The binder covered a mixed surface on its target, a bacterial YdhG-like domain-containing protein: a stretch of strands and adjoining loops where aromatic side chains and a methionine lay among charged residues.

Target sequence: MAAEKTIDAYILGLGDWRGEIVAALRHLIREAAPETRESIKWAQPVFESHGPFAYIKAFPRQVNFGFWRGADLDDPEGLLIGDGDRMRHVTITAPDQMRPDVFTAWVRQAVALNAAKGDPTRNR

Starting minibinder, 85 residues: DILKAFGLNSPEKVELLLKALKIFRELVEEEGYEDDEDKQQEVFLRALERAAKENPELFKKAYKSEEEIESNIPQFYEAMLDLEN

Modelled complex:
Amino acid sequence: MAAEKTIDAYILGLGDWRGEIVAALRHLIREAAPETRESIKWAQPVFESHGPFAYIKAFPRQVNFGFWRGADLDDPEGLLIGDGDRMRHVTITAPDQMRPDVFTAWVRQAVALNAAKGDPTRNR
Amino acid sequence: DILKAFGLNSPEKVELLLKALKIFRELVEEEGYEDDEDKQQEVFLRALERAAKENPELFKKAYKSEEEIESNIPQFYEAMLDLEN
Repeated sequence: MAAEKTIDAYILGLGDWRGEIVAALRHLIREAAPETRESIKWAQPVFESHGPFAYIKAFPRQVNFGFWRGADLDDPEGLLIGDGDRMRHVTITAPDQMRPDVFTAWVRQAVALNAAKGDPTRNR
Repeated sequence: DILKAFGLNSPEKVELLLKALKIFRELVEEEGYEDDEDKQQEVFLRALERAAKENPELFKKAYKSEEEIESNIPQFYEAMLDLEN
């Protein structure tokens, strides 16, 4: 499974509720940002529009949904966690922790930020 | 403090990343991946794992677990790239 090069293969390799979460997040991202390019990097799904903006990482008991510009996203509920100046993630430990409207808004903001400020990996 | 901006908020975390960077550079050269960004990302995973295993006391001071490191791999890779520039 570490040799899987597509998000479809990543989802299949999980084979449980985490695969369903990854699939739901992927659909949400594609719907919110149709121009998104997706790939597997560092053995996890990565999503790019004018540079990377989000990733998904499945662990044995949780799925993390992370954002390169997470510190800049509107998060009045304080769902995003992380220690750095930019990157943040949310942890999903069960399907009922999905927040589709919140996550959709974050995707749209993240894509817009990259479009306005440039690729976050280029010190912008 | 640019490394703190990447969540590298202790000297032990920075030291571990620098050890991983050294291993990464050696592996990229040995395996011939200087021009292969996809392979370099895979090599980085191995370099980080090796740095932690070769430096167990440093690792224990820096992180609570390998899962903590794995939660931040994209952030650590970005920090590594920033150190090279």

At the outset, binder helices 3 and 5 met around target W42, with helix 5 also reaching target Y55, F59, W68, M87 and T121. Helix 1 lay against the target loop carrying D85. All structures and binding outcomes here came from prediction, and none was measured.

## Round 1: E70L

Binder E70, in helix 5, rested against target F59 and was changed to leucine. The computed verdict was a gain, and E70L became part of the reference, the best design so far and the base for the next edit.

L70 kept the F59 contact, and leucine probably suited the aromatic ring better than a carboxylate did. Elsewhere, binder F6 met target R86, binder K13 formed a salt bridge with target D83, and binder P74 traded target Y55 for M87.

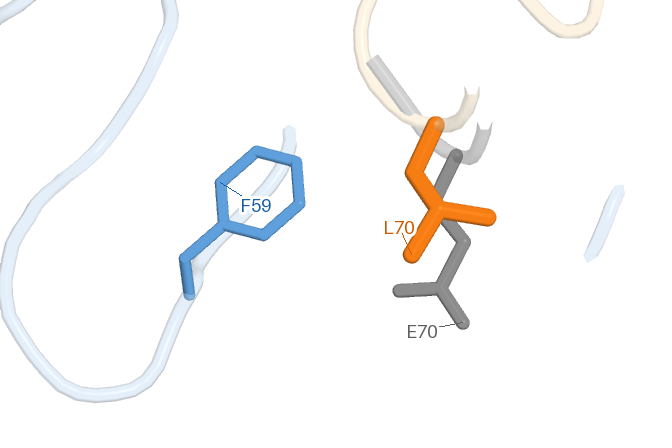
E70L beside target F59, with the old side chain gray, the new one orange and the target's residues blue. In every panel, a dashed line is a polar contact in that particular model; the text counts only contacts that most of the models share.

## Round 2: E67D

E67D shortened another helix 5 residue that leaned on target F59. Placed in the reference, it seemed strongly unfavorable to predicted binding and was dropped.

The variant could not be placed reliably on the target. Aspartate offers a ring less aliphatic surface than glutamate, but without a dependable structure the size of the loss went unexplained.

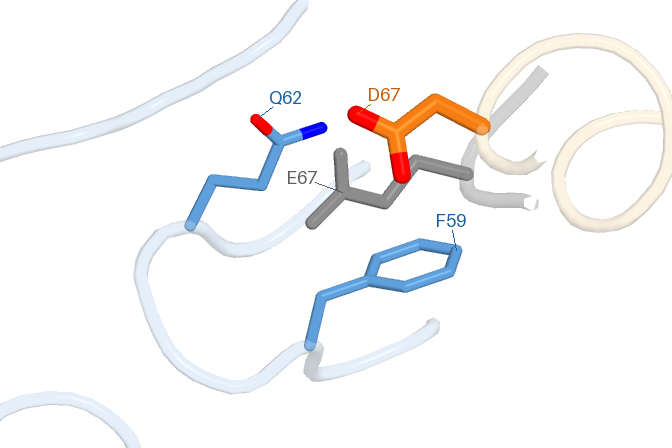
E67D with target F59 and Q62.

## Round 3: K4I+L45F

Binder K4, in helix 1, grazed target G84, while L45, in helix 3, sat against target W42. With K4I+L45F, the direction of predicted binding was sharply downward, and the reference stood.

No trustworthy pose emerged. Phenylalanine may have been too bulky beside W42, though its effect could not be separated from replacing the lysine.

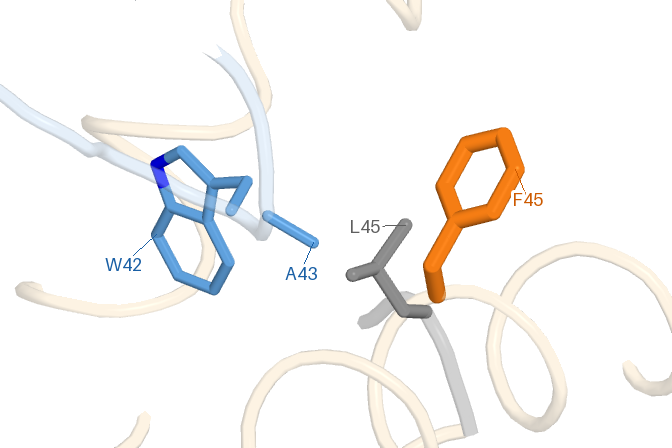
L45F with target W42 and A43.

## Round 4: L45I+S71Y

This pair altered binder L45, against target W42, and S71 in helix 5, which made a backbone hydrogen bond to target Y55 and a hydrogen bond to N64. With the reference as the baseline, L45I+S71Y greatly lowered predicted affinity, and neither edit was kept.

The binding mode became uncertain. A tyrosine would plausibly struggle to fit where a small serine bonded to the target's strands, and isoleucine's branching could also have disturbed helix 3.

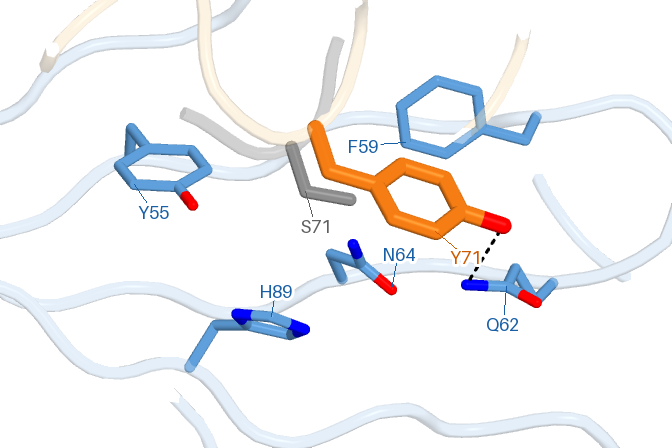
S71Y with target Y55, F59, Q62, N64 and H89.

## Round 5: F6Y+Q75T

Binder F6, in helix 1, touched target R86, and Q75, in helix 5, lay on target M87 and hydrogen-bonded to its backbone. With F6Y+Q75T, modelled binding came out weaker than for the reference, so the pair was set aside.

The model gave no firm placement. Threonine may have been too short to reach M87 as glutamine had, but this round alone could not assign the loss.

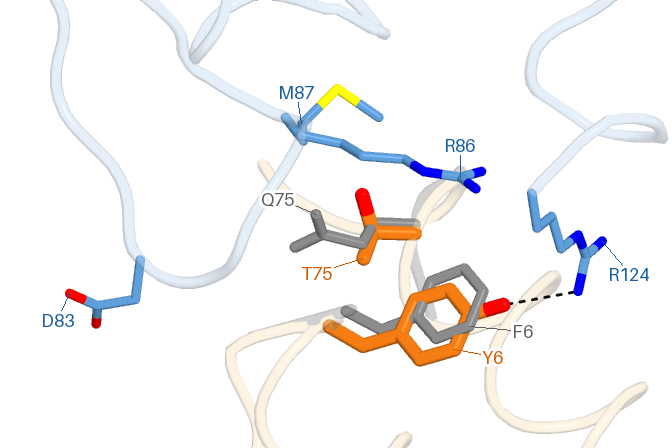
Q75T and F6Y with target D83, R86, M87 and R124.

## Round 6: Y77H

Y77H put a smaller, more polar ring at a helix 5 position that pressed on target W42. The modelled complex seemed much more loosely bound, and tyrosine stayed.

There was no reliable arrangement to inspect. My inference was that the tryptophan favored the broader aromatic surface of tyrosine.

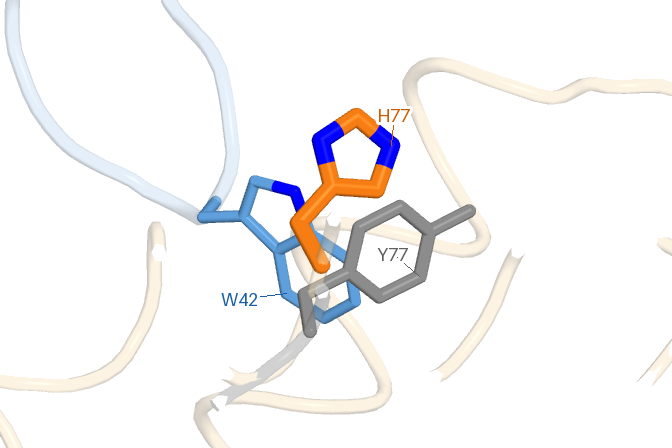
Y77H with target W42.

## Round 7: F6Y

F6Y came alone this time, adding a hydroxyl to the binder ring that met target R86. The predicted verdict was a gain, and the edit joined the reference.

Y6 still lay against R86, and a more polar ring may have been a better neighbor for arginine. Binder N9 picked up target D83, while binder E42 lost its salt bridge to target K5. Since round 5 had started from the same reference, this implicated Q75T in that loss.

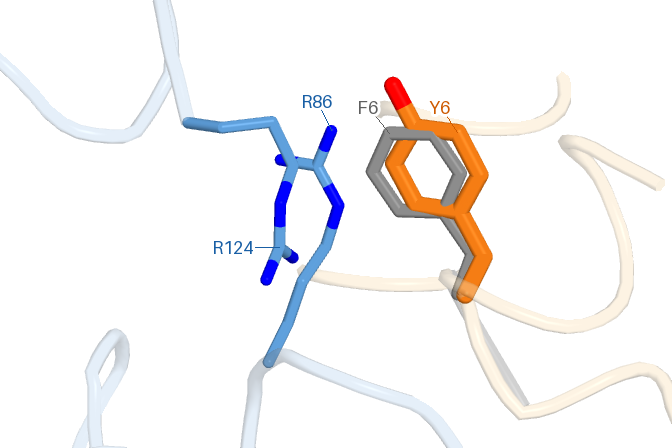
F6Y with target R86 and R124.

## Round 8: Y6L+Q41V

Binder Y6 contacted target R86, and Q41, in helix 3, contacted target W42. Introduced into the reference, Y6L+Q41V appeared highly unfavorable to computed binding and was discarded.

The binder found no convincing seat. Losing the ring beside the arginine could have hurt, as could putting a β-branched valine in helix 3; neither edit was tested alone.

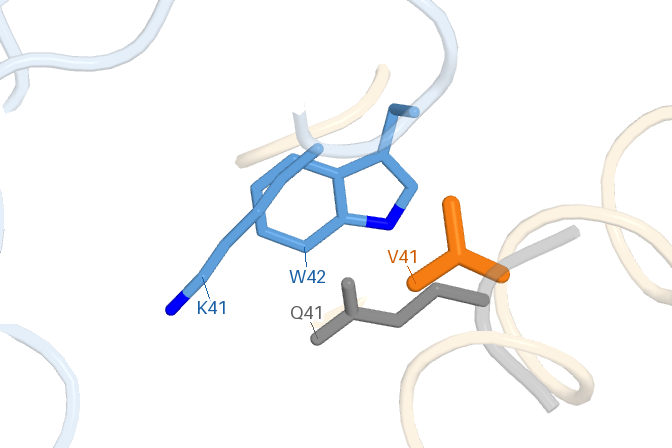
Q41V, laid onto the earlier design's pose, with target K41 and W42.

## Round 9: Q75P

Q75P replaced the binder glutamine that touched target M87 and bonded to its backbone. Predicted binding moved steeply downward, and Q75 was retained.

The pose was too uncertain to read. Proline lacks both glutamine's reach and a backbone amide hydrogen, and directly after binder P74 it probably distorted helix 5.

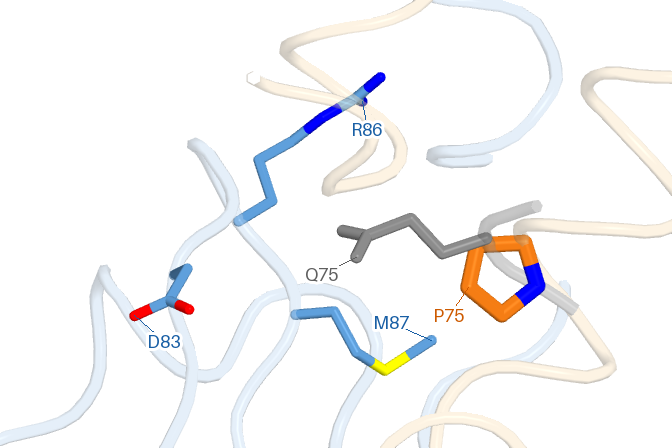
Q75P with target D83, R86 and M87.

## Round 10: Q41H+I73V

Binder Q41 and I73 both touched target W42, from helices 3 and 5 respectively. Relative to the reference, Q41H+I73V raised predicted affinity by a large margin, and both edits were carried forward.

H41 contacted target K41 as well as W42, V73 stayed on W42, and binder P74 regained target Y55. Binder N9 left target D83, and binder Q75 lost its hydrogen bond to target M87, suggesting that bond was dispensable. A flat imidazole and a smaller aliphatic group may together have fitted the tryptophan better, but the credit could not be divided.

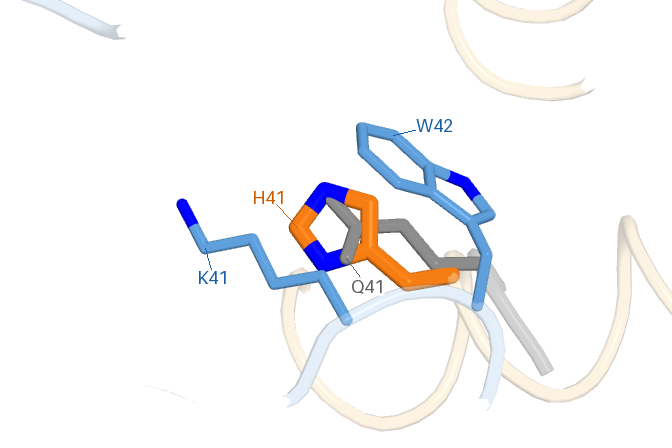
Q41H with target K41 and W42.

## Round 11: Y77L+E78D

In helix 5, binder Y77 lay on target W42, and E78 on target M87 and T121. With Y77L+E78D, the predicted complex seemed far more loosely held, leaving the reference unchanged.

No dependable contacts could be read. As in round 6, removing the tyrosine was a likely cost, although the shorter aspartate may also have fallen short of its partners.

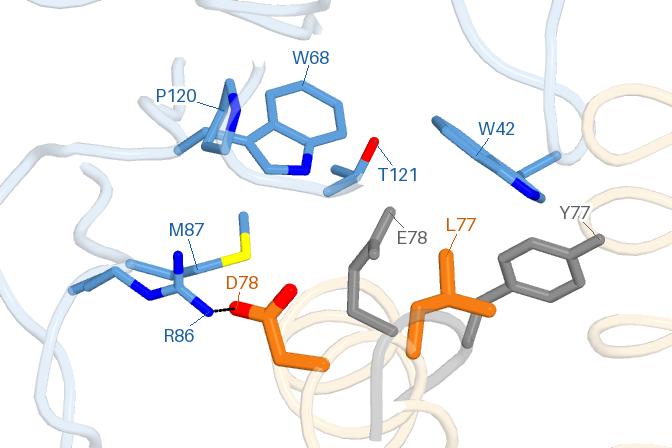
E78D and Y77L with target W42, W68, R86, M87, P120 and T121.

## Round 12: L3F+E42D

Neither binder L3, in helix 1, nor E42, in helix 3, had a consistent target contact in the reference. For L3F+E42D the computed verdict was a gain, and the pair was adopted.

D42 restored the salt bridge to target K5, while F3 made no lasting contact. Binder E68 also ceased to sit close to the like charge of target D83. Better electrostatics was a plausible reason, though an indirect contribution from F3 could not be excluded.

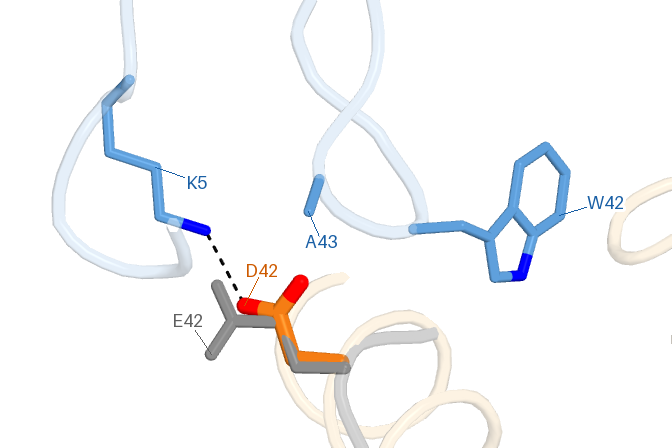
E42D with target K5, W42 and A43.

## Round 13: G7R

Binder G7, in the loop after helix 1, only brushed target D83 and G84. Placed in the reference, G7R seemed very unfavorable to predicted binding and was rejected.

R7 did lie against D83 and form a salt bridge with it. However, binder S71 lost its backbone hydrogen bond to target Y55, and binder P74 exchanged target M87 for Q44. The arginine, or the loss of glycine's flexibility, may have shifted helix 5 at a cost the new ion pair could not repay.

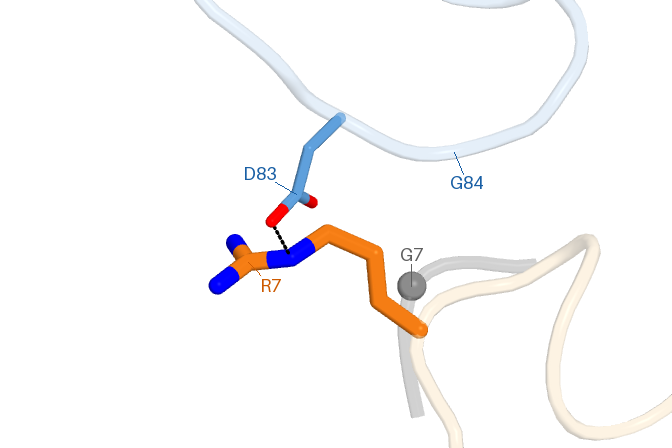
G7R with target D83 and G84.

## Round 14: A5V+Y77L

Binder A5, in helix 1, nestled against target D85 with a hydrogen bond between their backbones, while binder Y77 met target W42. With A5V+Y77L, computed binding came out much weaker than for the reference, and neither edit survived.

The placement was unresolved. Valine might have crowded the backbone pairing, but Y77L had also featured in round 11, so the missing ring was again a suspect.

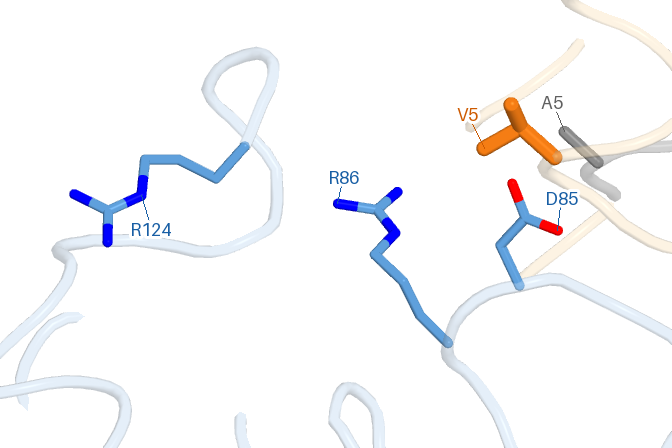
A5V with target D85, R86 and R124.

## Round 15: F44I

F44I changed a helix 3 residue that made only glancing contact with target W42. The direction of modelled binding was strongly downward, and F44 remained.

I44 skimmed W42 just as lightly, so the contacts did not explain the loss. Phenylalanine may have supported the binder's own packing.

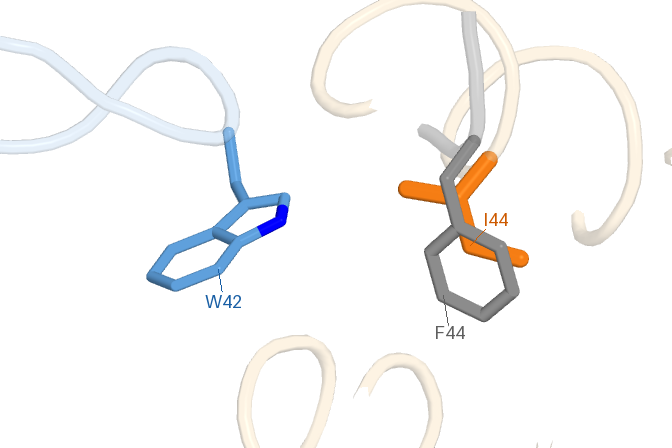
F44I with target W42.

## Round 16: E67D

E67D returned in the updated binder, where E67 still leaned on target F59. With the reference as the baseline, it kept predicted affinity about level and was not adopted.

D67 held the F59 contact. The contrast with round 2 suggested that tolerance for the shorter side chain depended on the rest of the binder.

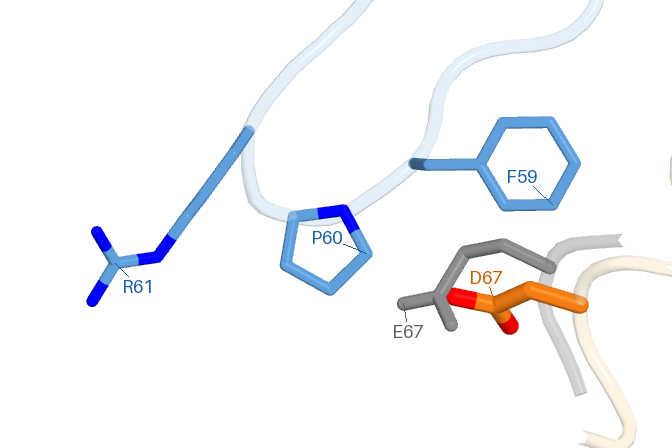
E67D with target F59, P60 and R61.

## The final design and what the target favored

The best design was the reference set in round 12, carrying L3F+F6Y+Q41H+E42D+E70L+I73V. Its predicted binding was far better than that of the start, and its interface was modelled with confidence.

Final sequence: DIFKAYGLNSPEKVELLLKALKIFRELVEEEGYEDDEDKQHDVFLRALERAAKENPELFKKAYKSEEEILSNVPQFYEAMLDLEN

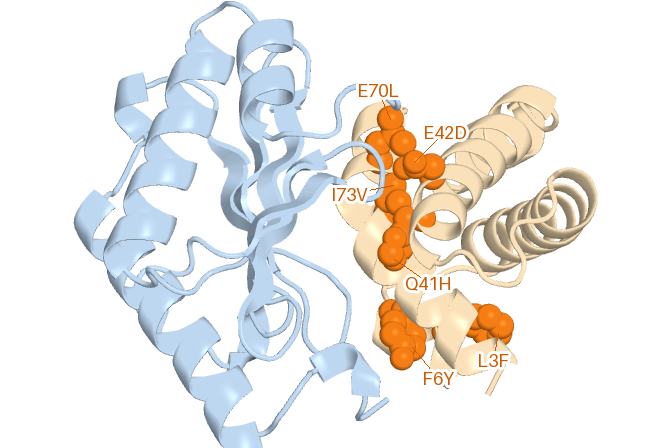
The whole final complex, with the target pale blue, the binder pale orange and the side chains that differ from the start as orange spheres.

The predictions favored a close-fitting enclosure for target W42, made of binder H41, L45, V73, P74 and Y77: rings at 41 and 77, with modest aliphatic groups between them. Every variant that replaced L45 or Y77 fared much worse, although only Y77H was tested alone.

Along helix 5, they favored hydrophobic L70 against target F59 and small, polar S71 at target Y55 and N64. Binder P74 also touched target Y55, W68 and M87, while the long polar side chains of binder Q75 and E78 reached M87, with E78 meeting target T121 and hydrogen-bonding to W68. At the edges, the preferred design had small A5 paired with the backbone of target D85, a tyrosine at binder position 6, and acidic D42 opposite target K5.

The models argued against proline or threonine at binder position 75 and, less directly, against bulk at 45 or 71. They also disfavored G7R and F44I, so neither an added salt bridge nor a position's slight contact with the target made an edit safe.